# Side-chain replacements in an antibody Fv directed at hypoxanthine phosphoribosyltransferase

The surface of hypoxanthine phosphoribosyltransferase covered by the antibody Fv comprised part of a helix, a short strand and the neighbouring loops, with hydrophobic and charged side chains lying close together. All structures and outcomes described here were computational predictions, and none was tested experimentally.

Target sequence: MARIKLIDKVFETSITETQIQEHVKAVADRINKDMADKNPLLLAVLNGSFMFAADLMRMLTIPCEISFVKLASYQGTTSTGKIKEVIGINEDLAGRTVIIVEDIVESGLTIKRMIESLGTRSPKSIHICTLLIKPDRLTVPLDVEYAAFEIPNDFIVGYGLDYNQQGRNLRDIYTVVEE

Starting Fv: VH: DVQLQESGPSLVKPSQTLSLTCSVTGDSITYEFWSWIRKFPGNRLEYMGFVFYGGITQYNPSLKSRISITRDTSKNQYYLDLNSVTTEDTATYYCANFIFEYWGQGTLVTVSA VL: DIVLTQSPATLSVTPGNSVSLSCRASQSAKKYLHWYQQKSHESPRLLIKYATTLNSGIPSRFSGSGSGTDFTLSINSVETEDFGMYFCQQLNGYRFTFGGGTKLEIK

The two are predicted to dock like this:
Amino acid sequence: MARIKLIDKVFETSITETQIQEHVKAVADRINKDMADKNPLLLAVLNGSFMFAADLMRMLTIPCEISFVKLASYQGTTSTGKIKEVIGINEDLAGRTVIIVEDIVESGLTIKRMIESLGTRSPKSIHICTLLIKPDRLTVPLDVEYAAFEIPNDFIVGYGLDYNQQGRNLRDIYTVVEE
Amino acid sequence: DVQLQESGPSLVKPSQTLSLTCSVTGDSITYEFWSWIRKFPGNRLEYMGFVFYGGITQYNPSLKSRISITRDTSKNQYYLDLNSVTTEDTATYYCANFIFEYWGQGTLVTVSA
Amino acid sequence: DIVLTQSPATLSVTPGNSVSLSCRASQSAKKYLHWYQQKSHESPRLLIKYATTLNSGIPSRFSGSGSGTDFTLSINSVETEDFGMYFCQQLNGYRFTFGGGTKLEIK
Repeated sequence: MARIKLIDKVFETSITETQIQEHVKAVADRINKDMADKNPLLLAVLNGSFMFAADLMRMLTIPCEISFVKLASYQGTTSTGKIKEVIGINEDLAGRTVIIVEDIVESGLTIKRMIESLGTRSPKSIHICTLLIKPDRLTVPLDVEYAAFEIPNDFIVGYGLDYNQQGRNLRDIYTVVEE
Repeated sequence: DVQLQESGPSLVKPSQTLSLTCSVTGDSITYEFWSWIRKFPGNRLEYMGFVFYGGITQYNPSLKSRISITRDTSKNQYYLDLNSVTTEDTATYYCANFIFEYWGQGTLVTVSA
Repeated sequence: DIVLTQSPATLSVTPGNSVSLSCRASQSAKKYLHWYQQKSHESPRLLIKYATTLNSGIPSRFSGSGSGTDFTLSINSVETEDFGMYFCQQLNGYRFTFGGGTKLEIK
């Protein structure tokens, strides 16, 4: 296992690029089967989902569309429960099958608020696809239909996920080590 | 194909709670919005509200203090509870998906002493 | 809250003639308006979605037009099975409302 240092923390490899690609492929295969006749619109939440969304799209073999949304940054701690869009949704969602694409689901509060906002635009259905989920951190009742990995409550970086803007370009996912 | 079927009592006394069930077959209710609509004598339609996963609901404000819409994904059913009914709640009640492509056949509920 | 006003309340027509039914919104519904047919003792049947899109399985003699506050359902060459009630519904936001309906009857 390789170790890296980002700023003031040391990280150790926990999920390899090969494992990531295998699990993302498995998610894509399920979406290809479930959504074959639905022309889903993927709404990828920037910035952290960008690598996952790119790889997922390359593995989807069905008619589908993608758009990106960027929510107002919170002050680097926990979700405050209020969401503002920095980059909004320009597509007409009426009657669409919508798939929210996230890098990680922790409390689920941000996604719940996003679903409430999207619901006012009359989509047919809303589905959740995430690279990572921390099931022990969920504080809202969400059914995350597509998850590539379930992980414990660890601090992680890589494959789009960052620590203070660093580490997004790492090929593997790393977990912080205590020291 | 998706099919919706309403069930429940056809007669309810004033001041009681009207409780209806919508059974959905042919698709899972988990990831869609599910609605209740009613049609009064005289052909007036009223949207009552919807339920979505995560406990997310929206209700017609005229009913907000009296209405509850819930679901049970293990039974693939969703429910309407309307409290404190009066004779003015006599209507045919329909369940439908959010974009109203699929409707149940409707069930007439009469509120009378 | 968007109030939908349908006119006329009753429209009498001889089969074979064409008709237009009006739905006017008190404020813009953009394109988010559906049209339904409801015959006696039946559930509403979705005819037109999002103002102009013909629903699957609906005969091409039905068409919808309009946006914003003024919407029209047109029926070319009315057939005997077309008689019944017609409703518009707006879906702009989450406070969905229905029009009062137009009864289409044989002249």

Numbering ran sequentially along each chain and followed no antibody scheme. Binder residues are marked VH or VL, and unmarked residues belong to the target. Each variant was built on, and compared with, the best design so far, termed the reference. The first reference was the starting Fv, which could not be placed on the target with confidence.

## CDR-L2, CDR-H1 and CDR-H3

The predicted binding outcome for VL p.Tyr50Val, in CDR-L2, was a loss relative to the reference. A broad aromatic ring gave way to a short, branched side chain, but neither design had a reliable pose, so contacts could not explain the result. VL Tyr50 was retained.

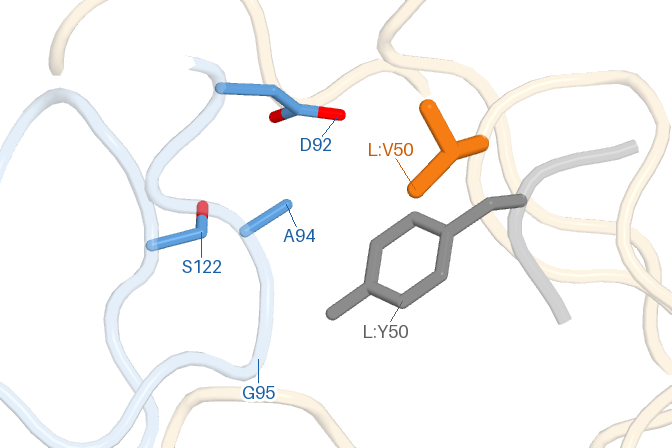
VL p.Tyr50Val is shown with Asp92, Ala94, Gly95 and Ser122, with the old side chain in gray, the new one in orange and target residues in blue. These views use one predicted model apiece and draw its polar contacts as dashes; a bond that most other predictions lack is treated as absent in the text.

The CDR-H1 variant VH p.Tyr31Leu was predicted to bind the target less well and was discarded. Leucine kept hydrophobic bulk while giving up the ring and hydroxyl. The placement of the Fv remained uncertain, leaving the structural cause unresolved.

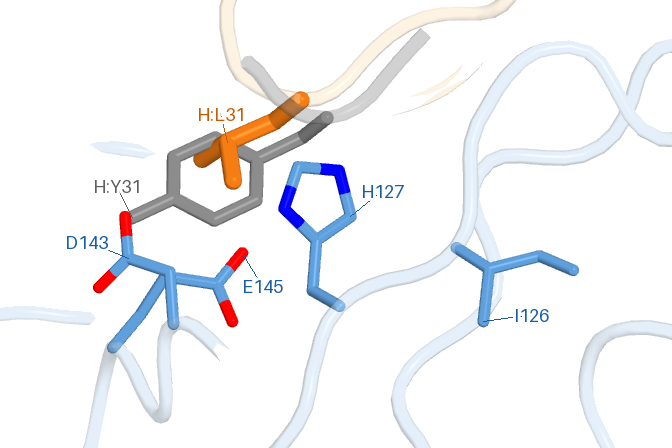
VH p.Tyr31Leu is shown with target residues Ile126, His127, Asp143 and Glu145.

Once VH p.Phe98Leu was introduced into CDR-H3, the Fv was modelled as binding far more tightly, and this variant became the reference. A well-defined pose emerged, although VH Leu98 itself only grazed Gly119, Ser122 and Pro123. Such light contact hardly accounted for so large a gain. The rigid phenyl ring may have obstructed the approach to the target or held the loop in an unsuitable shape.

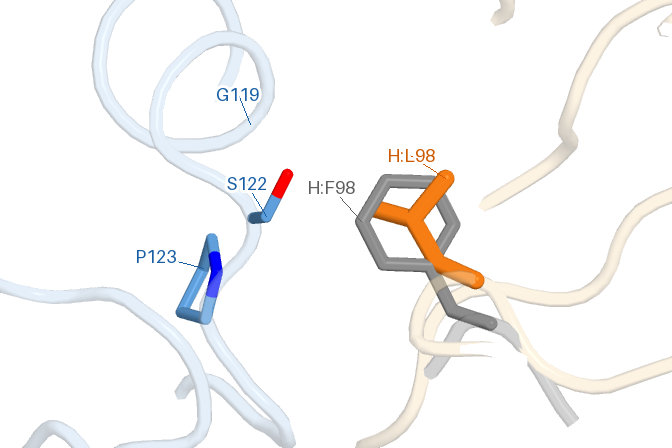
VH p.Phe98Leu is shown with target residues Gly119, Ser122 and Pro123.

## CDR-H1 and CDR-H2 around Ile126 and Asp143

Against the new reference, VH p.Tyr31Gln was computed to be far worse and was not kept. VH Tyr31 had formed a main-chain hydrogen bond with the backbone of Ile126, rested against His127, Asp143 and Glu145, and hydrogen-bonded to Asp143. With glutamine, the Fv could no longer be positioned reliably. Since glutamine can also form hydrogen bonds, the result suggested that polarity could not stand in for the flat packing surface of the ring.

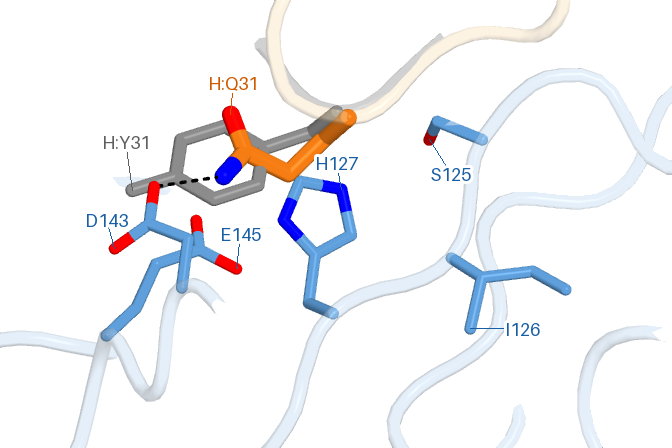
VH p.Tyr31Gln is shown with target residues Ser125, Ile126, His127, Asp143 and Glu145.

VH p.Phe52Pro, in CDR-H2, greatly weakened predicted binding, and the reference stood. The phenylalanine had lain against Ile115 and Ile126, a hydrophobic patch spanning the helix and strand, whereas the variant had no dependable pose. Proline offers less nonpolar surface and also constrains the backbone, so lost packing, a distorted loop or both could have been responsible.

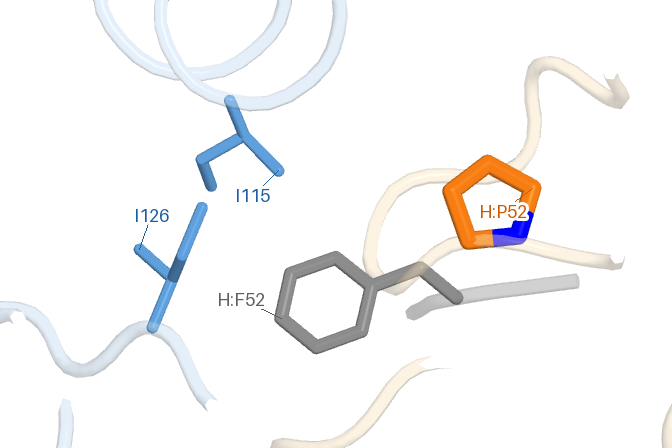
VH p.Phe52Pro is shown with target residues Ile115 and Ile126.

The main finding for the adjacent replacement, VH p.Tyr53Asn, was that it greatly strengthened the modelled interaction, and it was carried forward. Tyrosine had packed against Ile115, Ile128 and Leu142. Asparagine instead lay against Leu142 and Asp143 and hydrogen-bonded to the Asp143 backbone. The gain came despite the loss of a main-chain hydrogen bond between VH Gly54 and Pro141 and of packing between VH Ile56 and Glu116. A smaller polar side chain able to engage the backbone apparently suited this target loop better than a bulky ring.

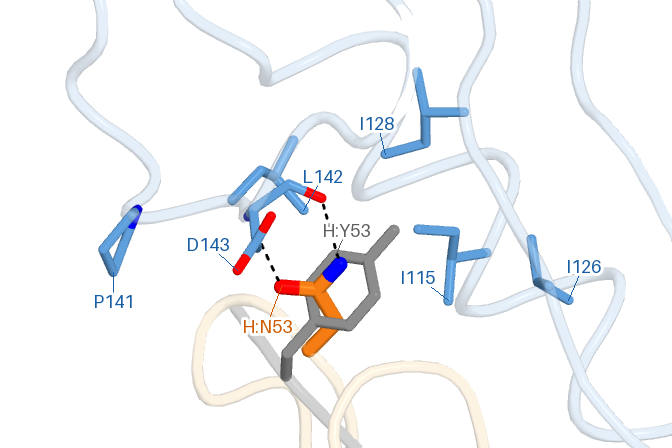
VH p.Tyr53Asn is shown with target residues Ile115, Ile128, Pro141, Leu142 and Asp143.

For VH p.Tyr31Lys, the predicted outcome against the updated reference was a large loss, so tyrosine stayed. Lysine still contacted His127 and Glu145 and formed a salt bridge with Asp143. However, the main-chain bond to Ile126 disappeared, as did the packing of VH Thr30 against Asp143. Together with the leucine and glutamine results, this suggested that the tyrosine ring seated CDR-H1 against the strand in a way that even a complementary charge could not.

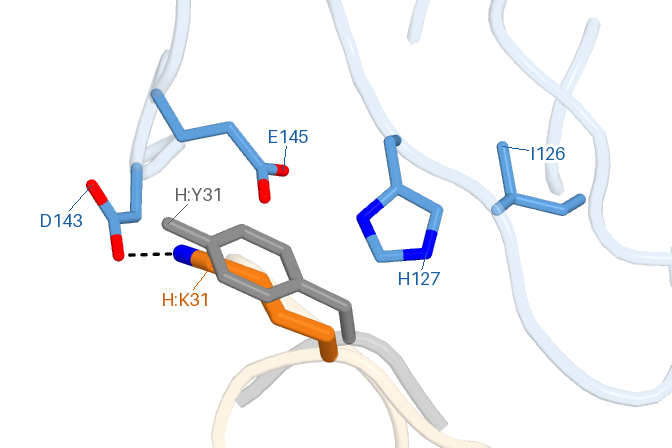
VH p.Tyr31Lys is shown with target residues Ile126, His127, Asp143 and Glu145.

A CDR-H2 variant combining VH p.Asn53Glu and VH p.Gln58Tyr was expected to bind about as well as the reference, which it did not displace. Glutamate reproduced the packing against Leu142 and Asp143 and the hydrogen bond to the Asp143 backbone, while neither residue at VH 58 made sustained contact. VH Gly54 regained its bond to Pro141 and VH Ile56 its contact with Glu116, but VH Phe33 lost contact with Pro123. VH 53 thus appeared to accept another polar residue, although the replacements were not tested separately.

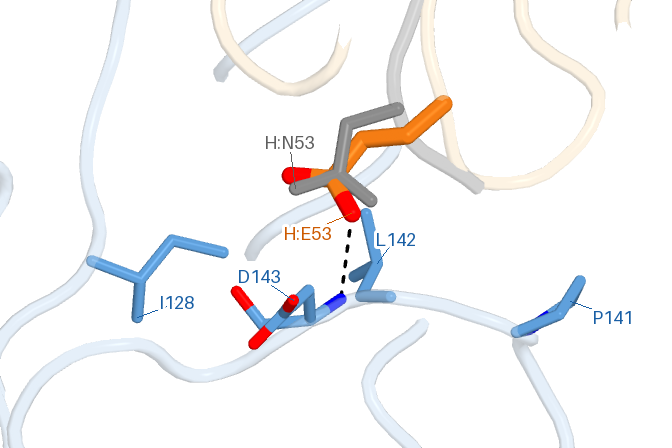
VH p.Asn53Glu is shown with target residues Ile128, Pro141, Leu142 and Asp143.

With VH p.Phe33Lys in CDR-H1, the Fv was predicted to bind far more loosely, and the variant was dropped. The ring had covered Ile115, Gly119, Pro123 and Ile126, whereas no trustworthy pose was obtained with lysine. This largely nonpolar surface probably offered little compensation for stripping water from a charged amine.

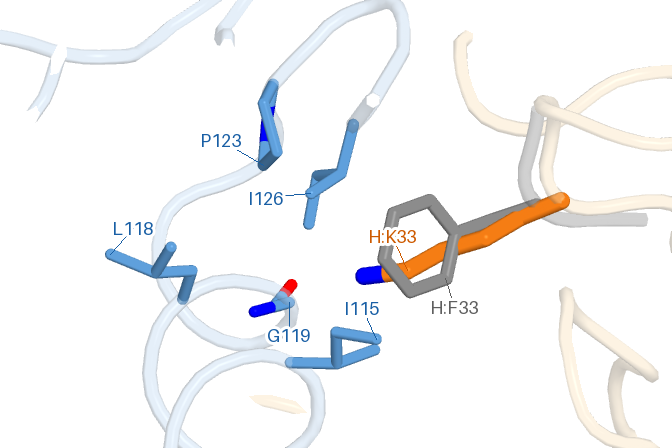
VH p.Phe33Lys is shown with target residues Ile115, Leu118, Gly119, Pro123 and Ile126.

## The Ala94 loop and the helix face

Compared with the reference, VH p.Phe100Gly together with VL p.Tyr50Phe gave better computed binding, and both were carried forward. Neither residue at VH 100, in CDR-H3, touched the target consistently. VL Tyr50 had packed against Ala94 and hydrogen-bonded to the Gly95 backbone; VL Phe50 gave up that bond and lay against Ala94, Gly95 and Ser122.

Elsewhere, the framework residue VH Arg71 gained a salt bridge with Asp143, and the contacts of VH Gly54 with Pro141 and VH Ile56 with Glu116 returned. VH Tyr31 lost its hydrogen bond to Asp143, and VH Phe33 its packing against Ile115 and Pro123. Broader packing in CDR-L2 or a more flexible CDR-H3 may have resettled the Fv, but neither replacement could be credited alone.

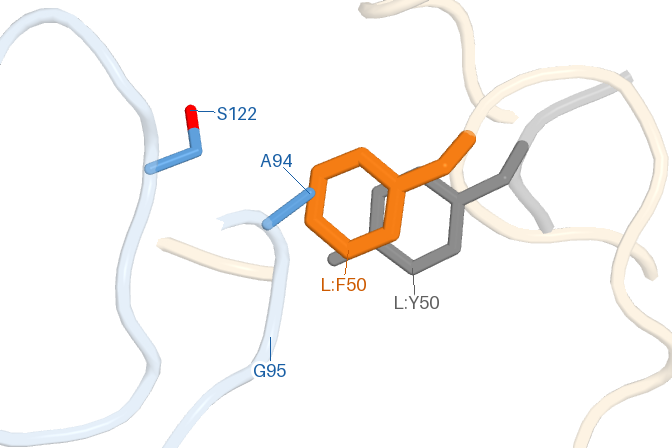
VL p.Tyr50Phe is shown with target residues Ala94, Gly95 and Ser122.

VL p.Phe96Tyr, in CDR-L3, had no appreciable effect on predicted binding and was not adopted. Phenylalanine had made no persistent contact, and tyrosine merely brushed Gly119. The backbone of VL Leu91 gained a hydrogen bond to Ser122, while VH Glu32 ceased to pack against Ser125. The added hydroxyl seemed to be tolerated without finding a useful partner.

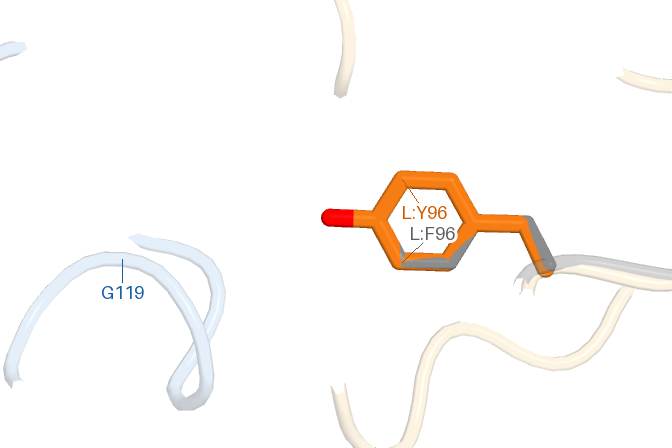
VL p.Phe96Tyr is shown with target residue Gly119.

The essential point about VH p.Ile56Val, in CDR-H2, combined with VL p.Tyr94Pro, in CDR-L3, was that the modelled interaction stayed about as strong, so the reference was kept. Valine preserved the packing of isoleucine against Lys112, Ile115 and Glu116. VL Tyr94 had hydrogen-bonded to the backbones of Glu116 and Thr120 and rested against Gly119 and Thr120, whereas proline only skimmed Thr120. New contacts may have offset this loss: VH Phe33 met Pro123, and VL Tyr32 packed against Ala94 and hydrogen-bonded to Asp92.

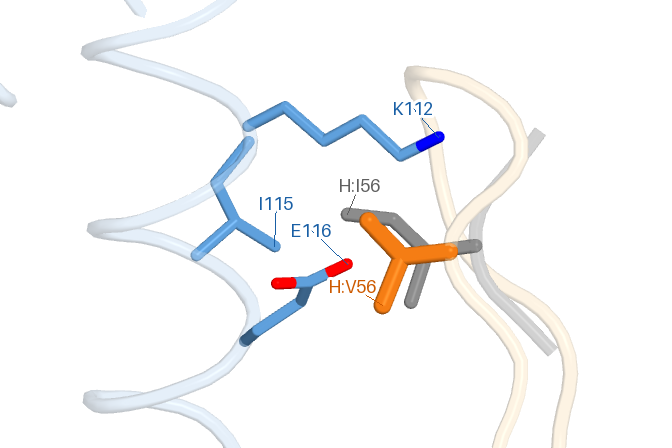
VH p.Ile56Val is shown with target residues Lys112, Ile115 and Glu116.

For VL p.Tyr94Pro alone, the predicted outcome was roughly neutral, and the reference was unchanged. The hydrogen bonds and packing of tyrosine again gave way to a marginal contact with Thr120. Packing appeared between VH Phe33 and Pro123, VH Asn53 and Leu142, and VL Tyr32 and Ala94, while VH Gly54 lost its bond to Pro141 and VH Ile56 its contact with Glu116. A well-connected residue therefore seemed dispensable, perhaps because the surrounding loops could adjust.

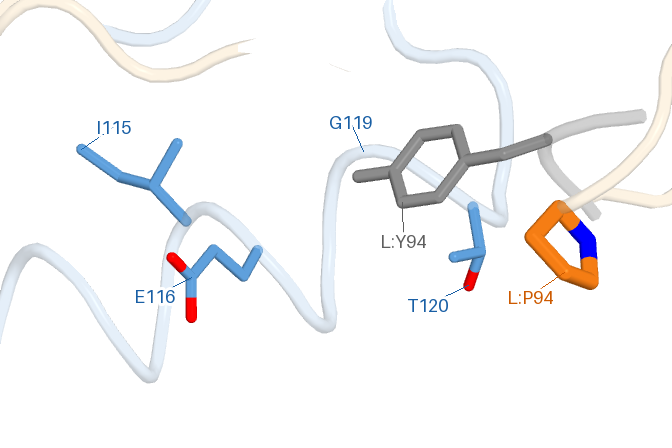
VL p.Tyr94Pro is shown with target residues Ile115, Glu116, Gly119 and Thr120.

## CDR-H3 at Lys124

The VH p.Glu101Arg variant was predicted to bind less well than the reference and was set aside. Glutamate had formed a salt bridge with Lys124, whereas arginine found no stable partner on the target. The main-chain bond between VH Gly54 and Pro141 was also lost. Reversing the charge probably removed an attraction and may have introduced repulsion from the lysine.

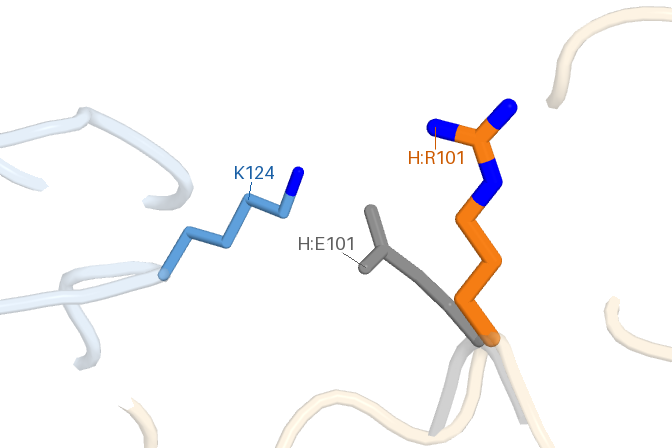
VH p.Glu101Arg is shown with target residue Lys124.

## The interface as a whole

The best design carried VH p.Tyr53Asn, VH p.Phe98Leu, VH p.Phe100Gly and VL p.Tyr50Phe. It had a confidently modelled interface and was predicted to bind far better than the starting Fv.

Final Fv: VH: DVQLQESGPSLVKPSQTLSLTCSVTGDSITYEFWSWIRKFPGNRLEYMGFVFNGGITQYNPSLKSRISITRDTSKNQYYLDLNSVTTEDTATYYCANLIGEYWGQGTLVTVSA VL: DIVLTQSPATLSVTPGNSVSLSCRASQSAKKYLHWYQQKSHESPRLLIKFATTLNSGIPSRFSGSGSGTDFTLSINSVETEDFGMYFCQQLNGYRFTFGGGTKLEIK

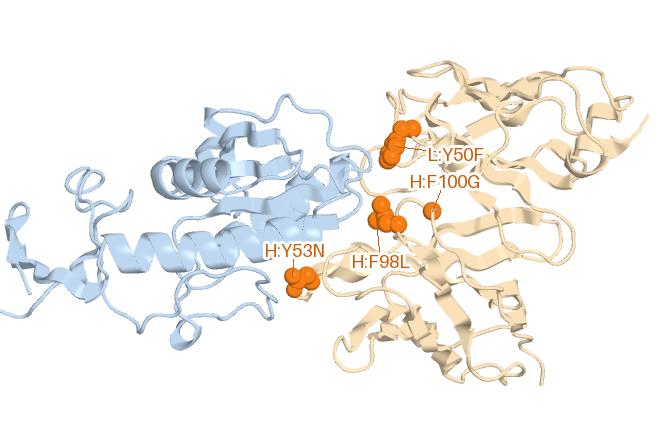
The final complex is shown with the target in pale blue, the binder in pale orange and the side chains that differ from the start as orange spheres.

The predictions favoured an interface carried mainly by VH aromatic residues: tyrosine at VH 31 against His127, Asp143 and Glu145, and phenylalanines at VH 33 and VH 52 over the nonpolar surface around Ile126. Beside these, they preferred a smaller polar residue at VH 53 that could hydrogen-bond to the Asp143 backbone, leucine over phenylalanine at VH 98, and an acidic residue at VH 101 facing Lys124. Phenylalanine at VL 50 and glycine at VH 100 were supported only as a pair. Salt bridges from VH Glu32 to Lys124, VH Arg71 to Asp143 and VL Lys31 to Asp92 also featured in the final model, although those positions were never varied.

VH 56, VH 58, VL 94 and VL 96 tolerated the replacements tried. The changes to avoid, on these predictions, were leucine, glutamine or lysine at VH 31, lysine at VH 33, proline at VH 52, a positive charge at VH 101 and, at least in the starting design, valine at VL 50.